Student: Before any swaps, what are we working with? The target is a ricin B lectin domain-containing protein from a Frankia bacterium, and the sequence may be one domain of it.
Target sequence: MVNYVTGECLDSNGDGKIYTMDCNGGSYQVWRTSGSGTVVLTDAGTGLCLDSDGAGSAYTRTCNSGSTQQWRVSTQSDASKMFVNVASGRCLSTNATSYVFAGICISGGGGTYERWW
The binder is an antibody Fv, a heavy variable domain (H:) paired with a light one (L:).
Starting design: VH: QVQLVQSGAEVKKPGSSVKVSCKASGYTFTSHYIHWVRQAPGQGLEWMGWIRPKYDRTQYNEKFKGRVTITADKSTSTAYMELSSLRSEDTAVYYCARDGVARYYWGQGTTVTVSS VL: DIQMTQSPSSLSASVGDRVTITCKASQNIYDNLAWYQQKPGKAPKSLISSATTLQSGVPSRFSGSGSGTDFTLTISSLQPEDFATYFCQQFMGKWSTFGQGTKVEIK
How does it sit?

Tutor: The modelling can't place it reliably, so none of its contacts can be read yet. Everything we say about structure or binding here is computed, not measured. Binder residues carry H: or L: and are counted straight along each chain; residues without a prefix belong to the target. Most swaps fall in the CDRs, the loops an antibody uses to grip its target.

Student: The first variant is H:R57S/H:Y104F/L:K94G, touching CDR-H2, CDR-H3 and CDR-L3. How does it do?

Tutor: H:R57S/H:Y104F/L:K94G is a poorer predicted binder than the starting design, which stays the best design so far. Two positive charges and a tyrosine hydroxyl disappear. Neither version has a dependable pose, so no contacts explain the result.

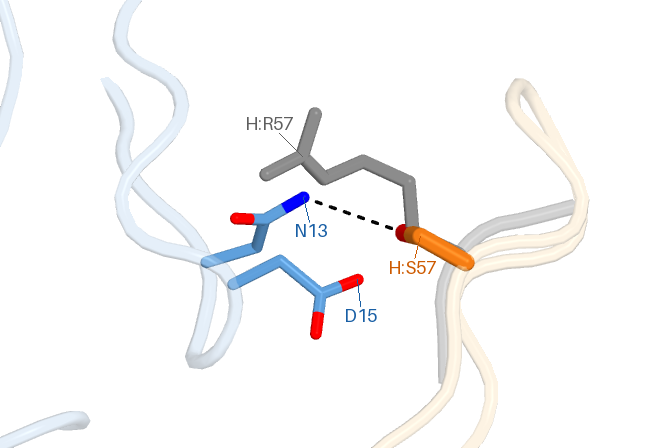
H:R57S with the old side chain in gray, the new one in orange and the target's Asn13 and Asp15 in blue, the old binder laid onto the new pose. Only one of the repeated predictions is pictured each time, with dashes for its possible hydrogen bonds; the discussion ignores those that don't recur across predictions.

Student: What about H:R52Y/L:M92V, in CDR-H2 and CDR-L3?

Tutor: With H:R52Y/L:M92V, predicted affinity falls, and the starting design is kept. Tyrosine replaces arginine's charge with an aromatic ring, while valine is a shorter apolar side chain than methionine. The binder still can't be placed with confidence, so the cause stays open.

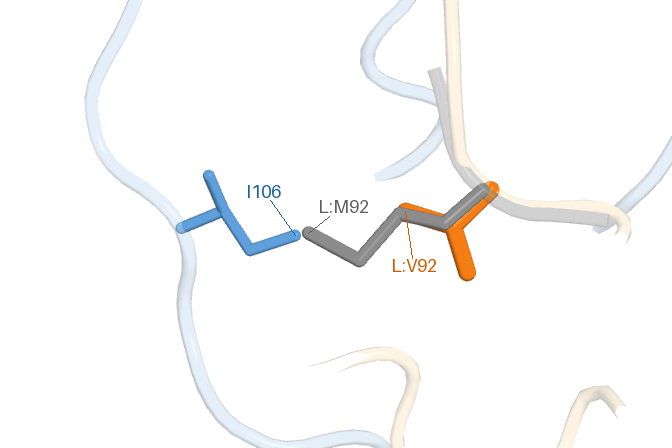
L:M92V beside the target's Ile106, the old binder laid onto the new pose.

Student: Next is H:H35Y/L:N28T, one swap in CDR-H1 and one in CDR-L1.

Tutor: H:H35Y/L:N28T comes out behind in the prediction, so the starting design still leads. Histidine gives way to a larger aromatic residue, and asparagine to a smaller polar one. Without a trustworthy pose before or after, neither can be blamed.

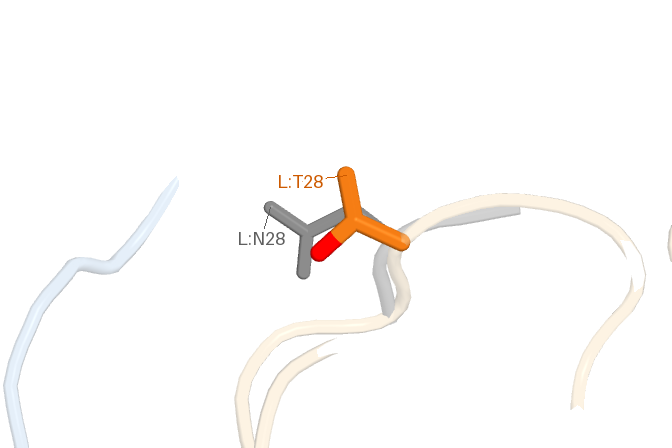
L:N28T, the old binder laid onto the new pose, with no target residue close enough to be drawn.

Student: And H:S31R/L:F91T/L:K94A? That adds a charge in CDR-H1 and trims two CDR-L3 side chains.

Tutor: H:S31R/L:F91T/L:K94A is predicted to diminish binding, and the starting design is retained. The light chain loses an aromatic ring and a positive charge as the heavy chain gains a charge. Again the placement is uncertain on both sides, so the contacts offer no reason.

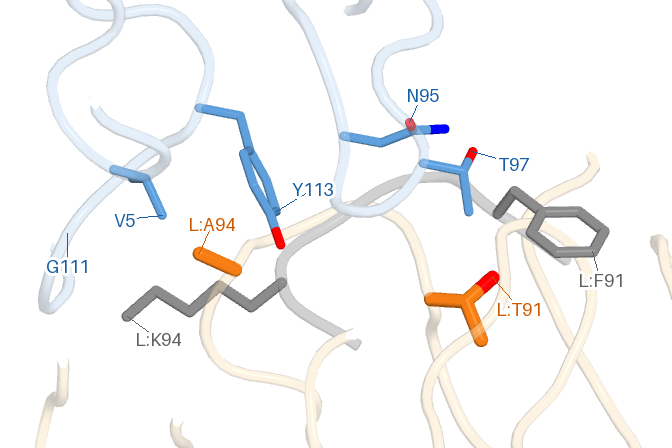
L:K94A and L:F91T near the target's Val5, Asn95, Thr97, Gly111 and Tyr113.

Student: Now H:Y33F/H:R52G/L:D31Y, in CDR-H1, CDR-H2 and CDR-L1.

Tutor: For H:Y33F/H:R52G/L:D31Y the modelled interface deteriorates, so we stay with the starting design. Phenylalanine keeps the ring of Tyr33 without its hydroxyl, glycine removes the whole Arg52 side chain, and Asp31 becomes an uncharged aromatic. No reliable pose shows which of these matters.

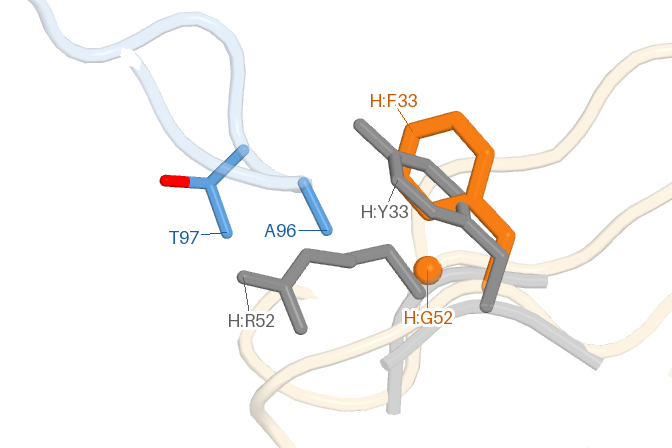
H:Y33F and H:R52G near the target's Ala96 and Thr97, the old binder laid onto the new pose.

Student: Then H:R52K/L:K94E. One swap keeps a positive charge in CDR-H2; the other reverses a charge in CDR-L3.

Tutor: H:R52K/L:K94E comes out far ahead in the prediction and becomes the best design so far. The binder now has a confident pose. H:Lys52 lies against Glu8 and forms salt bridges with Glu8 and Asp22, while L:Glu94 rests on Tyr113. A positive side chain plausibly suits that acidic pair, but the arginine it replaces is positive too, and the two swaps aren't separated.

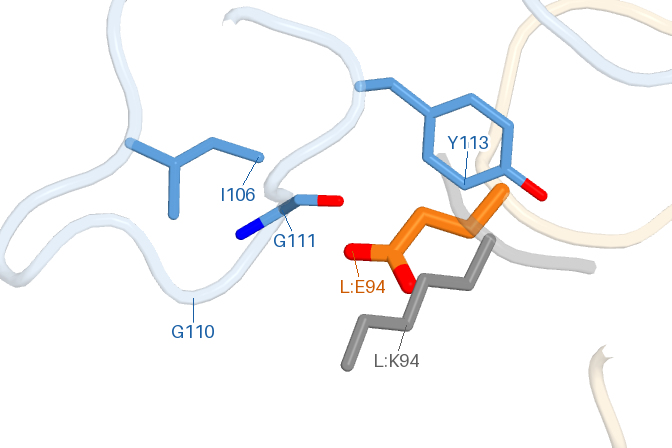
L:K94E near the target's Ile106, Gly110, Gly111 and Tyr113.

Student: With contacts to read, how does H:R57Y/L:G93T fare, in CDR-H2 and CDR-L3?

Tutor: Predicted affinity falls sharply for H:R57Y/L:G93T, and the previous design is kept. There, H:Arg57 hydrogen-bonds to the backbone of Tyr4 and Val5 and lies along Thr6 and Gly7; L:Gly93 only grazes Asn95. The variant loses its confident pose. Perhaps tyrosine can't stand in for arginine's charged, strongly hydrogen-bonding side chain, though the threonine may also contribute.

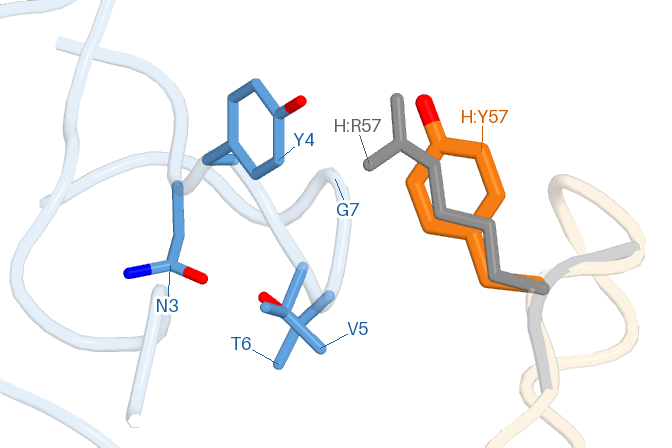
H:R57Y near the target's Asn3, Tyr4, Val5, Thr6 and Gly7, the variant laid onto the earlier design's pose.

Student: Suppose that arginine becomes histidine, with a larger ring in CDR-L1: H:R57H/L:Y30W.

Tutor: H:R57H/L:Y30W is a much poorer predicted binder, so the best design so far is unchanged. Arg57's contacts are the ones just described, and L:Tyr30 rests on Ala55 and Gly56 while hydrogen-bonding to their backbone. After the swaps, no dependable contacts remain. Histidine is shorter than arginine and often uncharged, which may cost it that grip, but tryptophan is an equally open suspect.

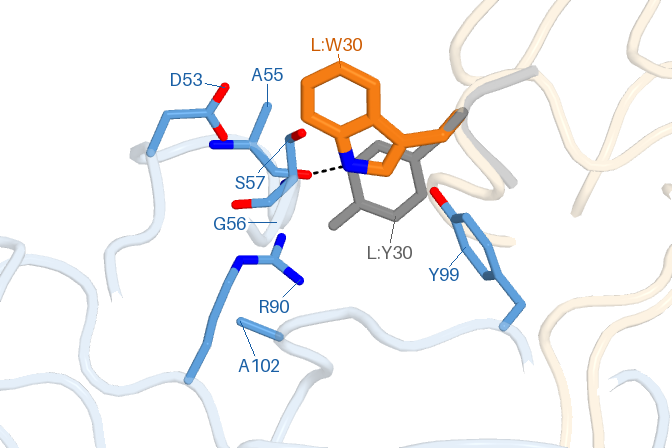
L:Y30W near the target's Asp53, Ala55, Gly56, Ser57, Arg90, Tyr99 and Ala102.

Student: How about H:S31Y/H:Y33M/L:Y30L, two swaps in CDR-H1 and one in CDR-L1?

Tutor: The modelled interface deteriorates badly with H:S31Y/H:Y33M/L:Y30L, which is set aside. Beforehand, H:Ser31 hydrogen-bonds to Asp22, H:Tyr33 covers Thr6, Glu8 and Ala96 and hydrogen-bonds to Glu8, and L:Tyr30 holds Ala55 and Gly56. The variant has no reliable pose. Methionine and leucine can't supply the lost side-chain hydrogen bonds, a possible factor, but three swaps at once hide the culprit.

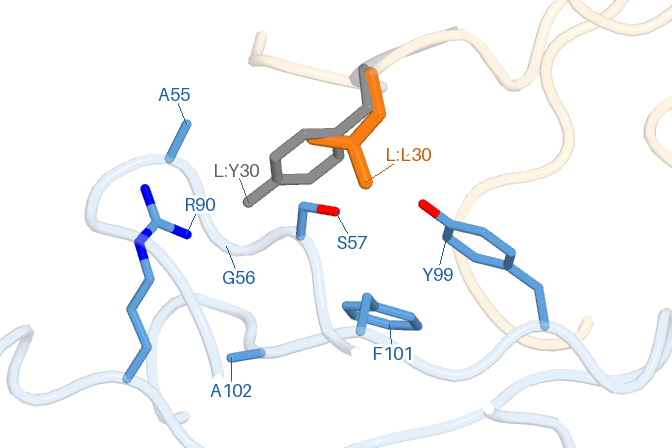
L:Y30L near the target's Ala55, Gly56, Ser57, Arg90, Tyr99, Phe101 and Ala102, the variant laid onto the earlier design's pose.

Student: H:Y33F returns, now with L:N32Q in CDR-L1 and L:M92L in CDR-L3. What happens on this background?

Tutor: H:Y33F/L:N32Q/L:M92L is predicted to boost binding and takes over as the best design so far. H:Phe33 still covers Thr6, Glu8 and Ala96 but gives up the hydrogen bond to Glu8. L:Gln32 stays against Tyr99, L:Leu92 stays against Tyr99 and Phe101, and L:Tyr30 now reaches Phe101 too. The ring at H:33 may matter more than its hydroxyl, though the gain belongs to the trio.

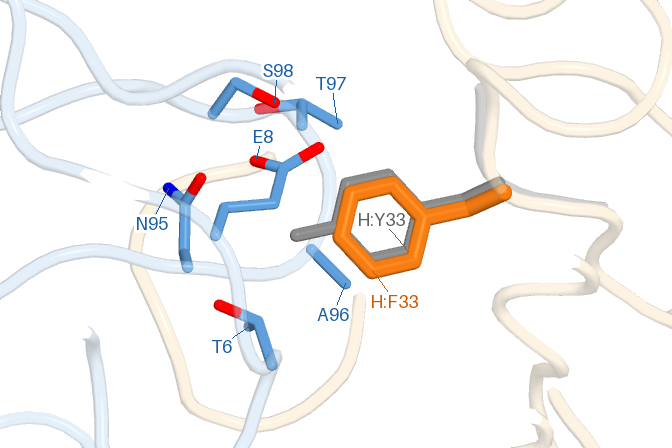
H:Y33F near the target's Thr6, Glu8, Asn95, Ala96, Thr97 and Ser98.

Student: What if the hydroxyl comes back, with a bulky ring in CDR-H3: H:F33Y/H:D99W?

Tutor: H:F33Y/H:D99W falls far behind in the prediction, so the best design so far stands. Tyr33 regains its Glu8 hydrogen bond and keeps its packing. But H:Asp99, which rests on Thr97, becomes a tryptophan that hardly meets it; H:His35 loses its packing against Ala96, and L:Tyr30 its hydrogen bond to the backbone of Ala55. Tryptophan's bulk may disturb the fit, although the tyrosine isn't cleared.

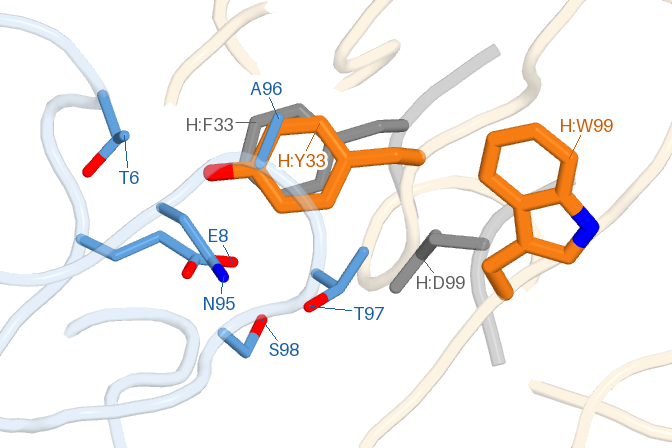
H:F33Y and H:D99W near the target's Thr6, Glu8, Asn95, Ala96, Thr97 and Ser98.

Student: Try H:S31T/H:Y55I/L:E94Y, spread over CDR-H1, CDR-H2 and CDR-L3.

Tutor: H:S31T/H:Y55I/L:E94Y is a poorer predicted binder, and nothing is carried forward. H:Thr31 loses Ser31's hydrogen bond to Asp22. H:Tyr55 had lain on Gly7 and Glu8 and hydrogen-bonded to the backbone of Cys23; isoleucine keeps only Gly7, probably because its side chain is apolar. L:Tyr94 still holds Tyr113 and adds Ile106, while H:Arg57 loses its packing on Gly7. The shares aren't separable.

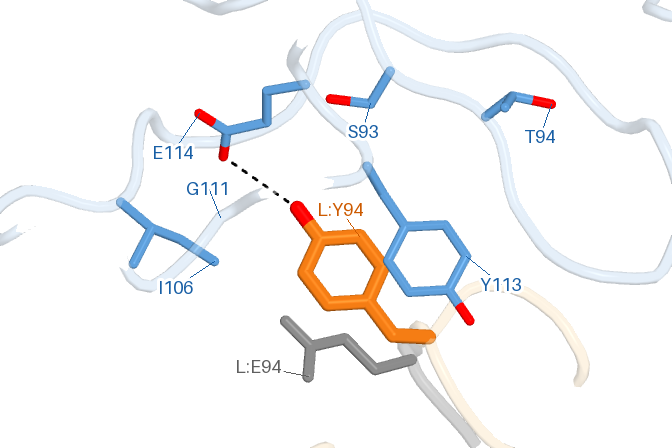
L:E94Y near the target's Ser93, Thr94, Ile106, Gly111, Tyr113 and Glu114.

Student: And H:S31P/H:F33S/L:Y30F, at three positions we've already met?

Tutor: H:S31P/H:F33S/L:Y30F is predicted to diminish binding greatly, leaving the best design so far in place. Pro31 loses the Asp22 hydrogen bond, and Ser33 merely brushes Ala96 where Phe33 covered Thr6, Glu8 and Ala96. L:Phe30 keeps Ala55, Gly56 and Phe101 and adds Tyr99, but drops hydrogen bonds to the backbone of Ala55 and Ala102. H:Lys52 gains Thr6, while H:His35 loses its hold on Ala96 and H:Trp50 its packing on Tyr113. Serine is probably too small to replace the ring, but it isn't tested alone.

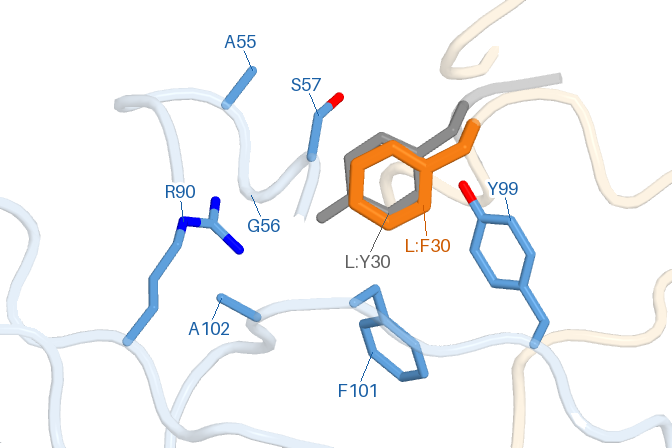
L:Y30F near the target's Ala55, Gly56, Ser57, Arg90, Tyr99, Phe101 and Ala102.

Student: Now H:K54R/L:Y30L, a like-charged exchange in CDR-H2 and an aliphatic side chain in CDR-L1.

Tutor: Predicted affinity rises with H:K54R/L:Y30L, which becomes the best design so far. H:Arg54 keeps both the packing and the salt bridge that Lys54 has with Asp22, as its positive charge would suggest. L:Leu30 loses Tyr30's backbone hydrogen bonds and its contact with Phe101, keeps Ala55 and Gly56, and gains Tyr99. These contacts don't clearly explain the improvement.

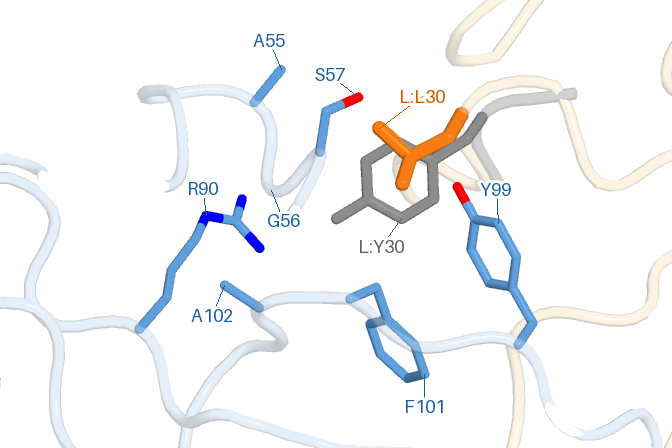
L:Y30L near the target's Ala55, Gly56, Ser57, Arg90, Tyr99, Phe101 and Ala102.

Student: How does H:S31D/H:H35L/L:E94T compare?

Tutor: H:S31D/H:H35L/L:E94T comes out behind in the prediction, so the best design so far holds. H:Asp31 puts a negative charge close to Asp22, where Ser31 had a hydrogen bond; repulsion is a likely cost. H:Leu35 loses His35's hydrogen bond to the backbone of Ala96 and most of its contact there. L:Thr94 still rests on Tyr113, and H:Tyr55 gains a hydrogen bond to Asp22, without rescuing the variant.

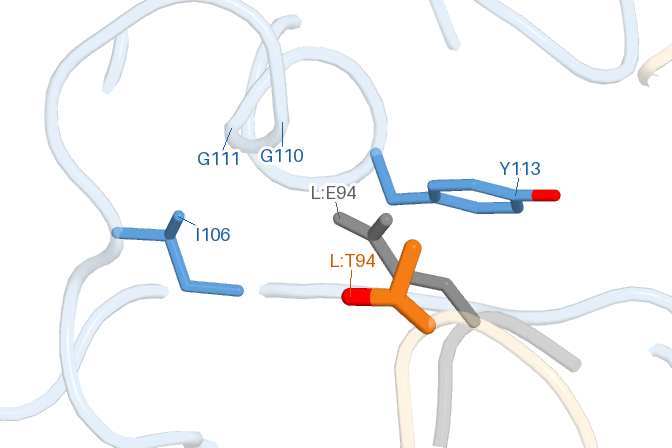
L:E94T near the target's Ile106, Gly110, Gly111 and Tyr113.

Student: What about H:F33Y/L:L30N/L:E94W?

Tutor: H:F33Y/L:L30N/L:E94W is a poorer predicted binder and isn't carried forward. Tyr33 again adds a hydrogen bond to Glu8. L:Asn30 swaps Leu30's packing on Ala55, Gly56 and Tyr99 for a hydrogen bond to Tyr99. L:Trp94 spreads from Tyr113 to Ile106, Thr112 and Glu114, and the backbone of L:Leu92 gains a hydrogen bond to Asn95. Losing apolar packing at L:30 may hurt, but the contacts as a whole don't settle it.

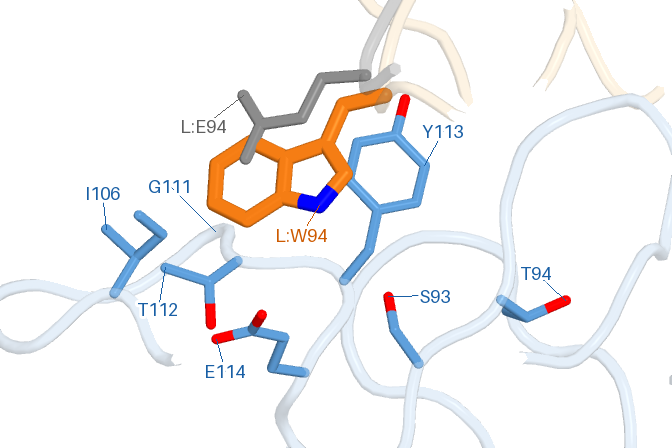
L:E94W near the target's Ser93, Thr94, Ile106, Gly111, Thr112, Tyr113 and Glu114.

Student: Which design leads overall?

Tutor: The H:K54R/L:Y30L variant, which also carries H:R52K, H:Y33F, L:K94E, L:N32Q and L:M92L. It is predicted to bind far better than the starting design, with a confident modelled interface.
Final design: VH: QVQLVQSGAEVKKPGSSVKVSCKASGYTFTSHFIHWVRQAPGQGLEWMGWIKPRYDRTQYNEKFKGRVTITADKSTSTAYMELSSLRSEDTAVYYCARDGVARYYWGQGTTVTVSS VL: DIQMTQSPSSLSASVGDRVTITCKASQNILDQLAWYQQKPGKAPKSLISSATTLQSGVPSRFSGSGSGTDFTLTISSLQPEDFATYFCQQFLGEWSTFGQGTKVEIK

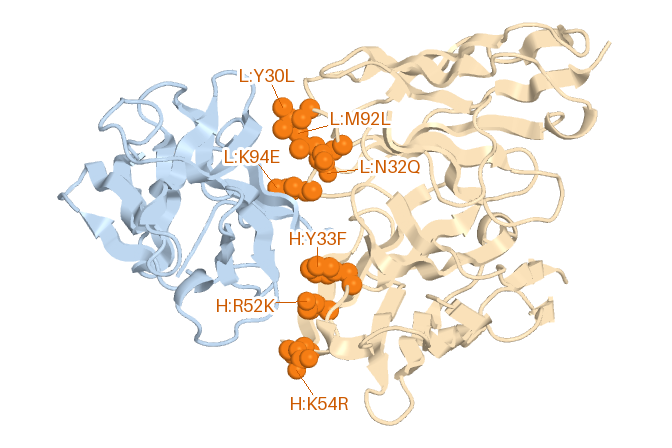
The whole final complex, with the target in pale blue, the binder in pale orange and the side chains that differ from the start as orange spheres.

Student: So what does this target want from a binder?

Tutor: The predictions favor positive side chains facing the acidic Glu8 and Asp22: lysine at H:52 and arginine at H:54. They favor keeping H:Arg57 on the Tyr4 to Gly7 stretch, since serine, tyrosine and histidine all sit in poorer variants. At H:33 an aromatic ring looks valuable. Phenylalanine is in the leading design, methionine and serine appear in much poorer variants, and restoring tyrosine never accompanies a gain.

Small, uncharged H:Ser31 is worth keeping beside Asp22; every replacement there sits in a poorer variant, and aspartate adds like charge. H:His35 against Ala96, H:Tyr55 near Cys23 and H:Asp99 by Thr97 also look worth preserving, as does H:Trp50, which touches Val5, Thr6, Ala96 and Tyr113 but is never swapped.

On the light chain, Leu30, Gln32 and Leu92 gather around Tyr99, with Leu92 also meeting Phe101. Glu94 looks worth keeping against Tyr113 for reasons its contacts don't show, since tyrosine, threonine and tryptophan touch it too, yet in poorer variants. Avoid judging by contact count, and hold each lesson loosely: every variant combines swaps, and leucine at L:30 appears in both a much poorer variant and the leading one.